User: The target is Protein S100, from an amniote. The site is a polar, charged patch of loops and helices, so a binder must offset the cost of stripping water from it. How does this antibody Fv go about that?

Target: MSHPTETERCIESLIAVFQRYAGRNRKNNTLSKTEFLAFMNTELAAFTKNQKDPGVLDRMMKKLDLNCDGQLDFQEFLNLIGGLAVACHESFLSAPQKHI

Starting design: VH: QVQLQQSDAELVKPGASVKISCKASGYTFTNYATHWAKQKPEQGLEWIGYIWVGRGTIKYNEKFKGKATLTADKSSSTAYMQLNSLTSEDSAVYFCKRPAGNHWGQGTTLTVSS VL: DIQMTQSPASLSVSVGETVTITCRASENIGEGLAWYQQKQGKSPQLLVYAADLLEDGVPSRFSGSGSGTQYSLKINSLQSEDFGSYYCQHSYQGTRTFGGGTRLEIK

In silico complex, binder last:
């Protein structure tokens, strides 16, 4: 039996985090708006705190929820993670920023 | 500009079938589901179902299974709803809708009359 | 399936009053609830998404609230243009059900 690769472990960790917040007192595997806010304020607290606009999380929810059902499924959750990962990667490629 | 253009009103006899179209423009059709709803005169709204080509999913309200069939043509960005075995109870305005925002078709009036 | 009980079925109220419309779901729908306004002869228009998120362009006198099984739409300082029909819709577990609707008539 092969051991999970590093990428497989990352995928497993994303699934585990999603499942920790999604739908525990309901019969589905989606994040309600309340659960999404809890995830953002706990797992992405540094990012969330740097966003001084109280409406930013509401706008993120609207953009991520492509079926407009007030919930995020795992694919929509991964779209969030992917967007953040791209932003972080772009920051690494552009750091240090030059203001000349 | 997001637009959903539905086919024209239909007058049909009981027992016939009809196919209503909803042509999407101004967005990537496969990125969103297309929903359908029914509204009888002086009555409320009923959700029929959706088709989401980009995810390969179709979902129906149980009430409309067997009555409605949802299809789509990706190349023309058009969703279709076929209604079978028509009766006077099927006379209504039918709407298509894209989720995420206020994007409705203009409605298609179906009149089933003997 | 999840049943939605919307109340009242109709209201007759004066301009300037505050109106509250309620929807009860038969089970927890996790804020998967929207509110629509429909004027006669028009398509429905989204007012509130995810229980309490106002759609762009909707006047701030509209507000949604609720969680679990109980949800409300509130209209403060009712205006004459607010008459029409109002519907809640759950969107939980990939299905949708509209409430029975509320006809709002202005005296």
């Amino acid at each position: 039996m092969s051991h999970p690769t590093e990428t497989e472990r990352c995928i497993e960790s994303l699934i585990a985090v999603f499942q920790r917040y999604a739908g525990r007192n309901r019969k589905n595997n989606t994040l309600s708006k309340t659960e999404f806010l809890a995830f953002m304020n706990t797992e992405l607290a540094a990012f969330t705190k740097n966003q001084k606009d109280p409406g930013v999380l509401d706008r993120m929810m609207k953009k991520l929820d492509l079926n407009c059902d007030g919930q995020l499924d795992f694919q929509e959750f991964l779209n969030l993670i992917g967007g953040l990962a791209v932003a972080c990667h772009e920051s690494f490629l552009s750091a240090p920023q030059k203001h000349i | 500009q997001v637009q959903l253009q539905q086919s024209d009103a239909e007058l049909v006899k009981p027992g016939a079938s009809v196919k209503i179209s909803c042509k999407a423009s101004g967005y990537t059709f496969t990125n969103y589901a297309t929903h359908w709803a029914k509204q009888k005169p002086e009555q409320g709204l009923e959700w029929i179902g959706y088709i989401w080509v980009g995810r390969g999913t179709i979902k129906y309200n149980e009430k409309f299974k067997g009555k409605a069939t949802l299809t789509a043509d990706k190349s023309s960005s058009t969703a279709y709803m076929q209604l079978n075995s028509l009766t006077s109870e099927d006379s209504a305005v039918y709407f298509c809708k894209r989720p995420a925002g206020n994007h409705w078709g203009q409605g298609t009036t179906l009149t089933v009359s003997s | 399936d999840i049943q939605m009980t919307q109340s009242p079925a109709s209201l007759s109220v004066s301009v300037g009053e505050t109106v509250t419309i309620t929807c009860r779901a038969s089970e927890n729908i996790g804020e998967g609830l929207a509110w629509y306004q429909q004027k006669q002869g028009k398509s429905p228009q989204l007012l509130v998404y995810a229980a309490d998120l106002l759609e762009d362009g909707v006047p701030s006198r509209f507000s949604g609230s609720g969680s679990g099984t109980q949800y409300s739409l509130k209209i403060n300082s009712l205006q004459s243009e607010d008459f029409g029909s109002y519907y809640c819709q759950h969107s939980y577990q990939g299905t949708r059900t509209f409430g029975g609707g509320t006809r709002l008539e202005i005296k």

Expert: HC and LC mark the binder's heavy and light chains, each numbered sequentially; unmarked residues are the target's. Every structure and binding effect here is predicted by computation rather than measured.

HC His35 and LC Arg96 hydrogen-bond to the loop residue Asn67, while aromatic rings cover neighbouring Leu66. HC Arg55 forms salt bridges with Asp73 and Glu76, and LC Asp52 with Lys33. This design is the current lead until a variant beats it.

User: HC Tyr32 rests against Leu66, and LC Glu31 hydrogen-bonds to Thr34. Does tryptophan in place of HC Tyr32, with leucine in place of LC Glu31, disrupt association?

Expert: Yes, association is predicted to suffer, and no reliable pose emerges. Leucine's side chain cannot hydrogen-bond, and tryptophan may crowd Leu66.

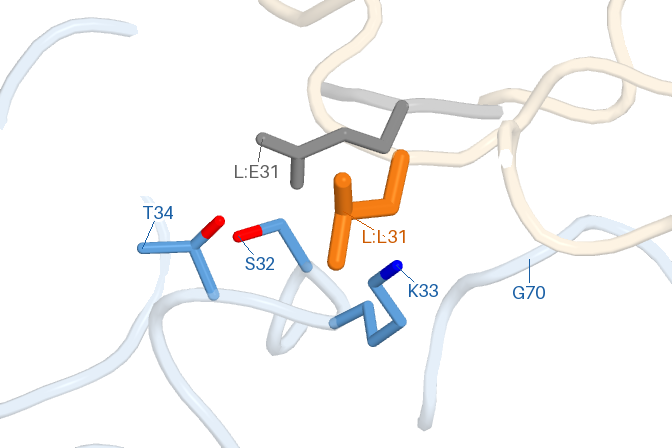
Leucine (orange) in place of LC Glu31 (gray), overlaid on the earlier pose near target Lys33 and Thr34 (blue). Here and below, any dashes link polar atoms that lie close in one sampled model; the text counts only contacts that most of the models share.

User: LC Ala50 grazes Lys33 and Gly70; LC Ser91 hydrogen-bonds to the Asp69 backbone. Characterise the outcome of serine in place of LC Ala50 and leucine in place of LC Ser91.

Expert: Impaired predicted binding, with the pose uncertain. Leucine may be too bulky and greasy beside Asp69, though either mutation could be responsible.

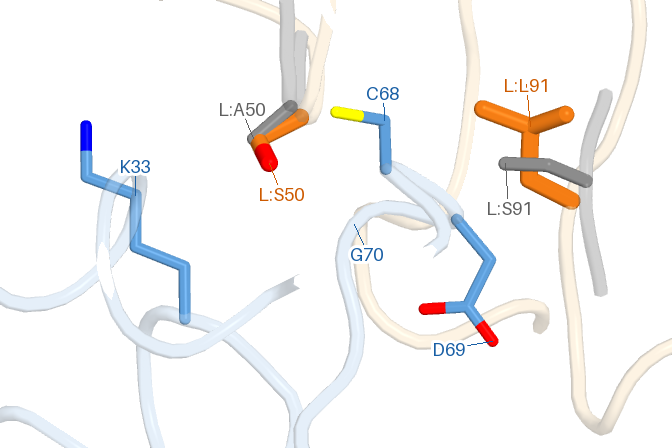
Serine in place of LC Ala50 and leucine in place of LC Ser91, near Lys33 and Asp69.

User: What happens to affinity with valine in place of HC Tyr32, which touches Leu66, and phenylalanine in place of HC Ala100, which skims Leu66 and Cys68?

Expert: Predicted affinity falls, and the binder's placement is unclear. Valine may be too short to cover Leu66, or the rigid new ring may fit poorly.

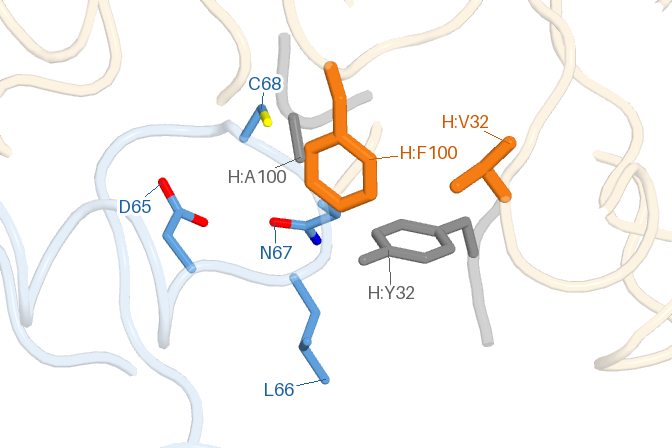
Valine in place of HC Tyr32 and phenylalanine in place of HC Ala100, near Leu66 and Cys68.

User: HC Trp52 lies against Leu66 and Asn67, and HC Pro99 against Asn67. Does asparagine in place of HC Trp52, with isoleucine in place of HC Pro99, disrupt association?

Expert: Yes, modelled association weakens, without a dependable pose. Losing the broad indole plausibly uncovers Leu66, and isoleucine may crowd Asn67.

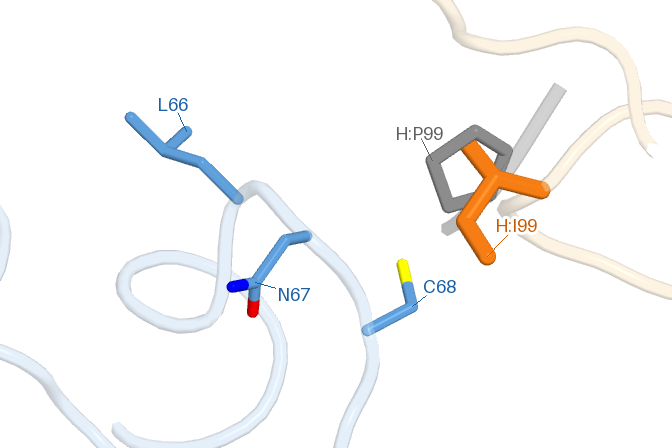
Isoleucine in place of HC Pro99, near Leu66, Asn67 and Cys68.

User: Characterise arginine in place of the lightly contacting HC Ala100, plus glycine in place of LC Gln93, which leans on Asn28.

Expert: Improved predicted binding, making this the current lead. HC Arg100 hydrogen-bonds to the backbones of Lys62 and Asp65 and lies along Leu66 and Cys68, while LC Gly93 hardly reaches Asn28. Arginine's long, flexible arm and hydrogen-bond donors suit backbone carbonyls, a likely but unisolated source of the gain.

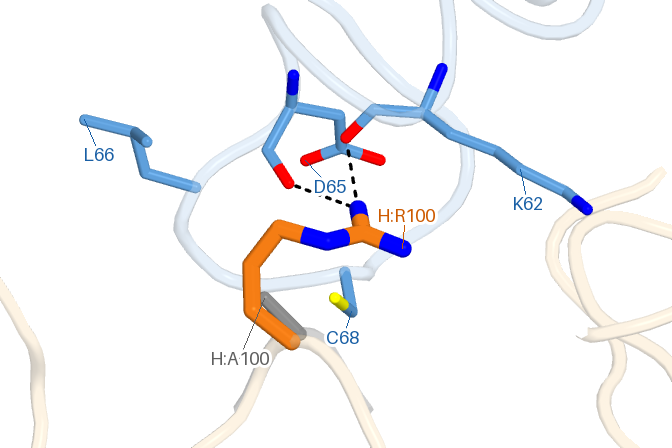
Arginine in place of HC Ala100, near Lys62, Asp65, Leu66 and Cys68.

User: LC Tyr92 now just brushes Gln71; LC Arg96 bonds to the Asn67 backbone and touches Asp69. What happens to affinity with leucine in place of LC Tyr92 and asparagine in place of LC Arg96?

Expert: Predicted affinity falls sharply, leaving no trustworthy pose. Asparagine probably cannot reach Asn67, and it removes a positive charge beside Asp69.

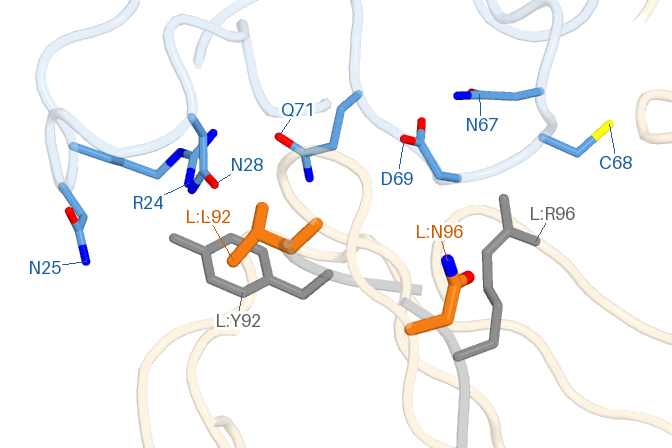
Leucine in place of LC Tyr92 and asparagine in place of LC Arg96, near Asn67, Asp69 and Gln71.

User: LC Gly30's backbone bonds to Gln71. Framework LC Tyr49 contacts Lys62, Cys68 and Gly70 and hydrogen-bonds to Asp65. Does aspartate in place of LC Gly30, with phenylalanine in place of LC Tyr49, disrupt association?

Expert: No, association is predicted to strengthen, and this becomes the current lead. LC Asp30 gains a salt bridge with Arg26 and a hydrogen bond to Ser32, despite nearby Glu35. LC Phe49 keeps most of the packing without the hydrogen bond, and LC Glu31 trades its Thr34 side-chain bond for a salt bridge with Lys33. Better charge pairing may explain the gain.

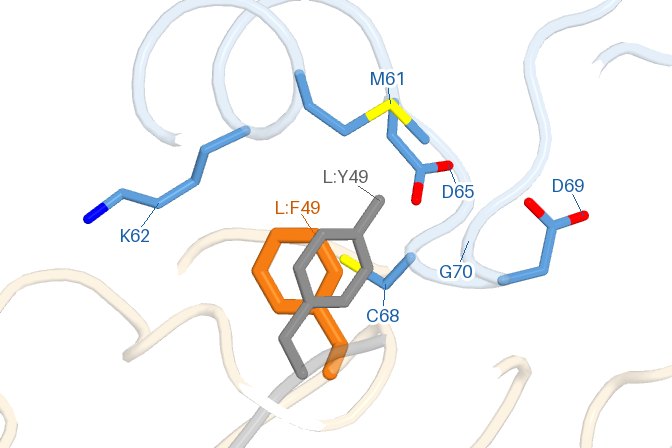
Phenylalanine in place of LC Tyr49, near Lys62, Asp65 and Cys68.

User: Characterise two reversions: alanine in place of HC Arg100, which holds the Lys62 backbone, and tyrosine in place of LC Phe49, which contacts Lys62, Asp65 and Cys68.

Expert: Impaired predicted binding, so neither is kept. LC Tyr49 regains its bond to Asp65, but HC Ala100 makes only glancing contact, and LC Asp30 loses Ser32. At least one of the replaced residues appears to matter, plausibly the arginine.

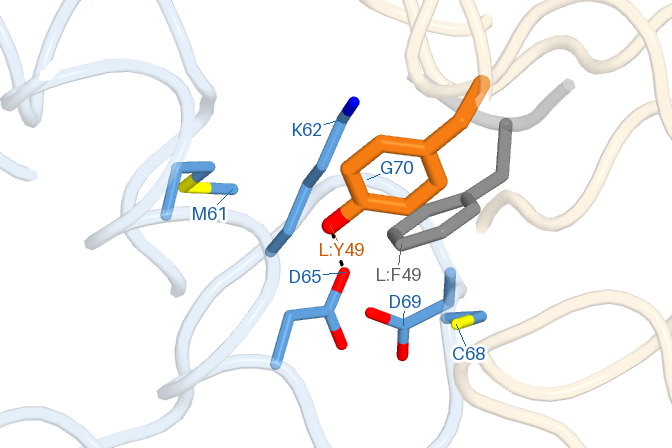
Tyrosine in place of LC Phe49, near Lys62, Asp65 and Gly70.

User: HC Tyr50 scarcely meets Asn67, while HC Pro99 now contacts Leu66, Asn67 and Cys68. What happens to affinity with tryptophan in place of HC Tyr50 and valine in place of HC Pro99?

Expert: Computed affinity drops steeply, and the pose is unresolved. A larger ring or a branched side chain may leave Asn67 too little room.

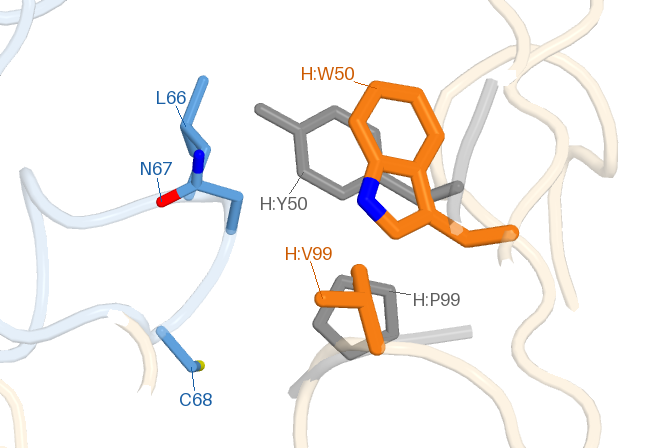
Tryptophan in place of HC Tyr50 and valine in place of HC Pro99, near Leu66 and Asn67.

User: Does arginine in place of HC Trp52, which covers Leu66 and Asn67, plus lysine in place of LC Arg96, which binds the Asn67 backbone, disrupt association?

Expert: Yes, severely in the prediction, with no convincing pose. Lysine keeps the charge but lacks arginine's flat array of donors, and arginine may cover Leu66 less well than indole.

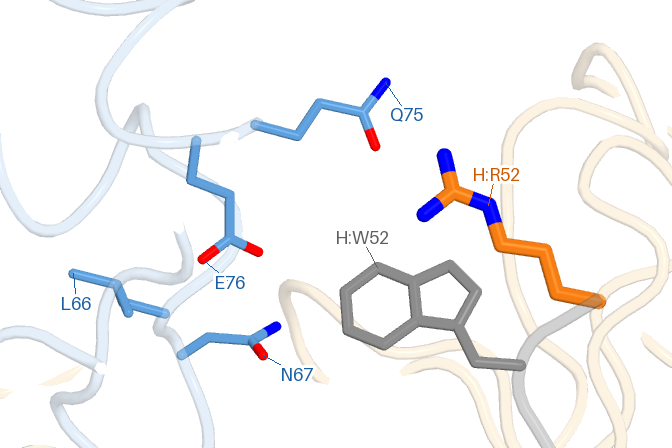
Arginine in place of HC Trp52, near Leu66, Asn67 and Glu76.

User: Characterise glutamate in place of LC Tyr92, now against Arg26, together with tryptophan in place of LC Arg96, Asn67's partner.

Expert: Greatly impaired predicted binding, with no settled placement. Glutamate could in principle pair with Arg26, but that may not offset losing a ring and the arginine's backbone bond.

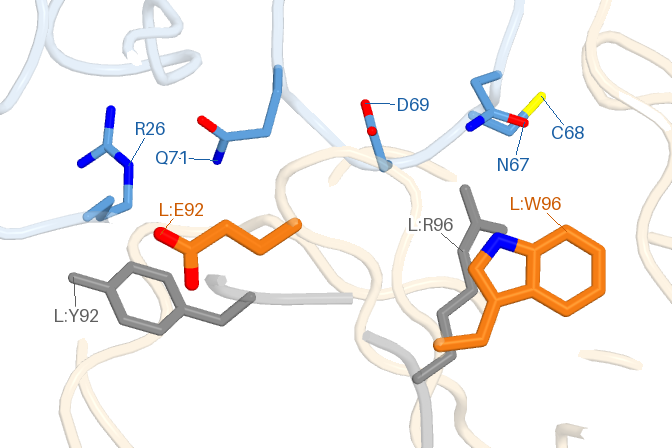
Glutamate in place of LC Tyr92 and tryptophan in place of LC Arg96, overlaid on the earlier pose near Arg26 and Asn67.

User: What happens to affinity with glycine in place of HC Pro99, against Leu66 through Cys68, and tryptophan in place of LC Tyr92, against Arg26?

Expert: Predicted affinity rises, and this variant becomes the current lead. HC Gly99 only grazes the loop, LC Trp92 rests on Asn25, and HC Arg100 adds a bond to the Lys63 backbone. Glycine may let the arginine settle better, or the larger ring may supply the gain.

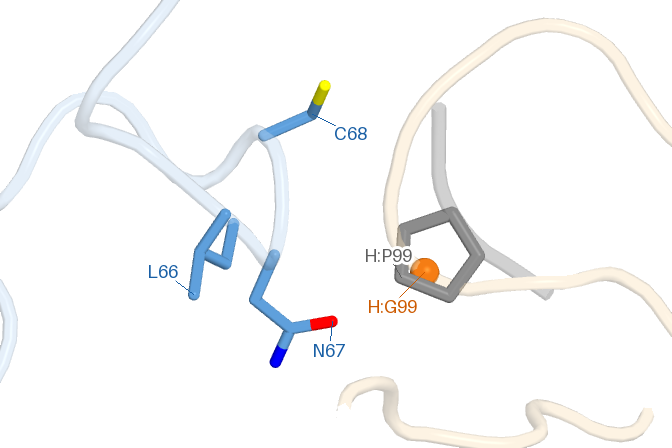
Glycine in place of HC Pro99, near Leu66, Asn67 and Cys68.

User: Does asparagine in place of the barely contacting HC Gly99, with lysine in place of LC Arg96, still bonded to Asn67, disrupt association?

Expert: Yes, predicted association is far weaker and the pose doubtful. Every replacement of LC Arg96 so far accompanies a large loss, though always alongside another mutation. Asparagine may also crowd the loop.

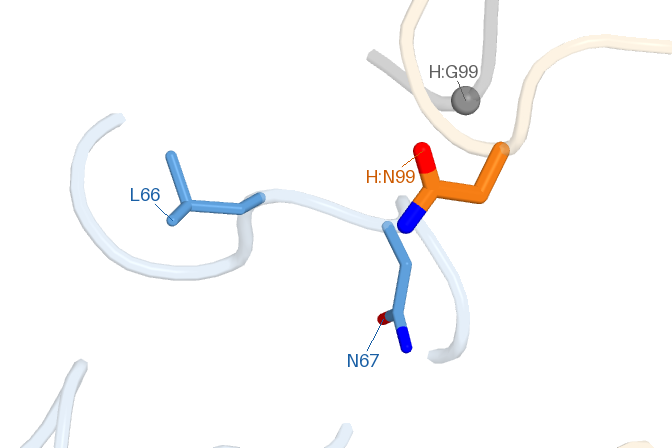
Asparagine in place of HC Gly99, near Leu66 and Asn67.

User: Characterise phenylalanine in place of HC Tyr32, on Leu66, and proline in place of LC Phe49, on Lys62, Asp65 and Cys68.

Expert: Heavily impaired predicted binding, with no credible pose. Proline is the likelier cause, since it removes an aromatic face and may distort the framework strand.

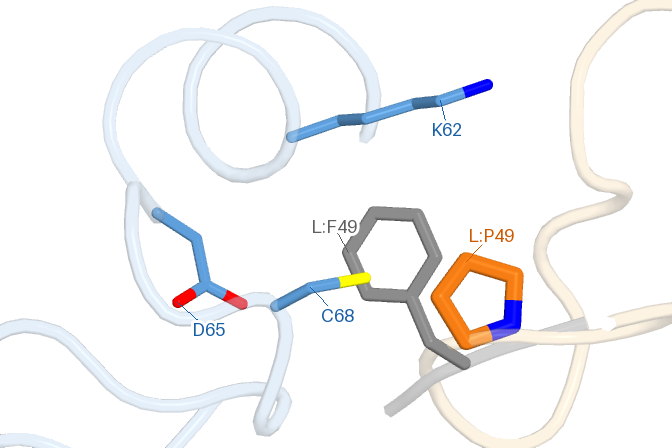
Proline in place of LC Phe49, near Lys62, Asp65 and Cys68.

User: LC Leu53 touches Lys33, Asp58, Met61 and Lys62; LC Leu54's backbone bonds to Lys62. What happens to affinity with tryptophan in place of LC Leu53 and methionine in place of LC Leu54?

Expert: Predicted affinity rises, so this is now the current lead. LC Trp53 spans Lys33, Met61, Lys62 and Asp65, and LC Met54 keeps the backbone bond. HC Arg100 shifts from Lys63 to Asp65. Indole probably suits the methionine and the lysines' hydrocarbon stems.

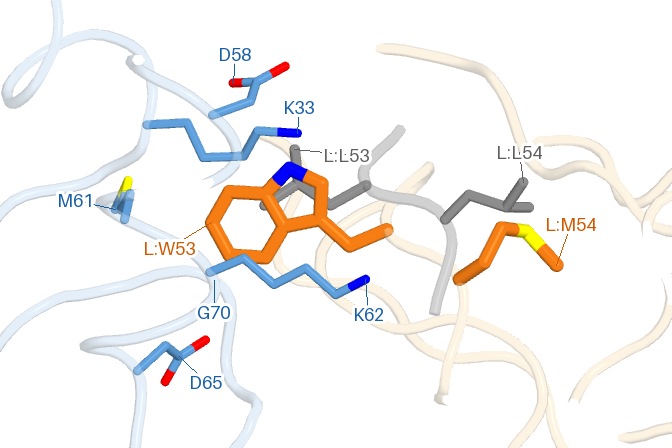
Tryptophan in place of LC Leu53 and methionine in place of LC Leu54, near Lys33, Met61 and Lys62.

User: Does phenylalanine in place of HC Tyr32, on Leu66, with leucine in place of LC Met54, bonded to Lys62, disrupt association?

Expert: No, predicted association is essentially unaffected, and the current lead stays. Both contacts persist, though LC Trp53 loses Asp65. This suggests that the HC Tyr32 hydroxyl is dispensable and that LC Trp53 drove the preceding gain.

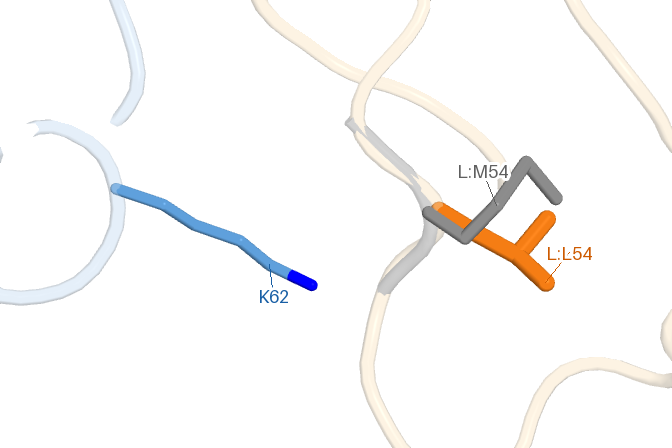
Leucine in place of LC Met54, near Lys62.

User: Which design is best overall?

Expert: The current lead, predicted to bind far better than the start, with moderate confidence in its interface. It carries HC Gly99 and Arg100, plus LC Asp30, Phe49, Trp53, Met54, Trp92 and Gly93.

Final design: VH: QVQLQQSDAELVKPGASVKISCKASGYTFTNYATHWAKQKPEQGLEWIGYIWVGRGTIKYNEKFKGKATLTADKSSSTAYMQLNSLTSEDSAVYFCKRGRGNHWGQGTTLTVSS VL: DIQMTQSPASLSVSVGETVTITCRASENIDEGLAWYQQKQGKSPQLLVFAADWMEDGVPSRFSGSGSGTQYSLKINSLQSEDFGSYYCQHSWGGTRTFGGGTRLEIK

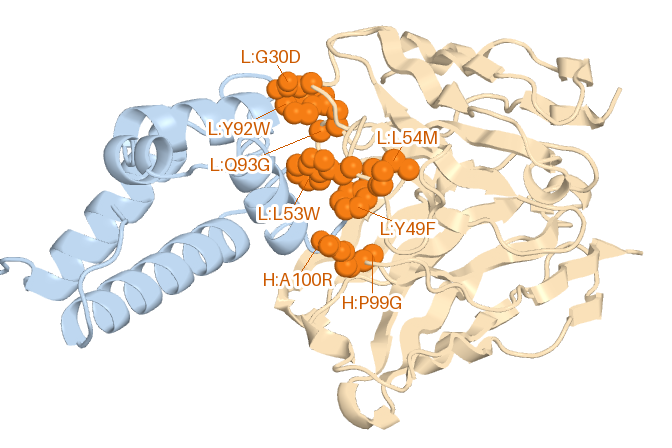
The final complex, target pale blue and binder pale orange, with changed side chains as orange spheres.

User: What does this target want from a binder?

Expert: The predictions favor aromatic cover for Leu66 from HC Tyr32 and Trp52, and arginines at HC 100 and LC 96 to bond with the backbone at Lys62, Asp65 and Asn67. They favor rings at LC 49 and 53 against Lys62, and tryptophan at LC 92, which ends up against Arg26, Ser32 and Gln71.

Around these, the model keeps polar partners: HC His35 for Asn67, HC Arg55 for Asp73 and Glu76, LC Ser91 for Asp69, LC Asp30 for Ser32 and Thr34, and LC Glu31 and Asp52 for Lys33.

The predictions disfavor replacing LC Arg96 or HC Trp52, going beyond glycine or proline at HC 99, proline at LC 49, and leucine at LC 31 or 91. Because mutations come in pairs, each single-position preference remains an inference.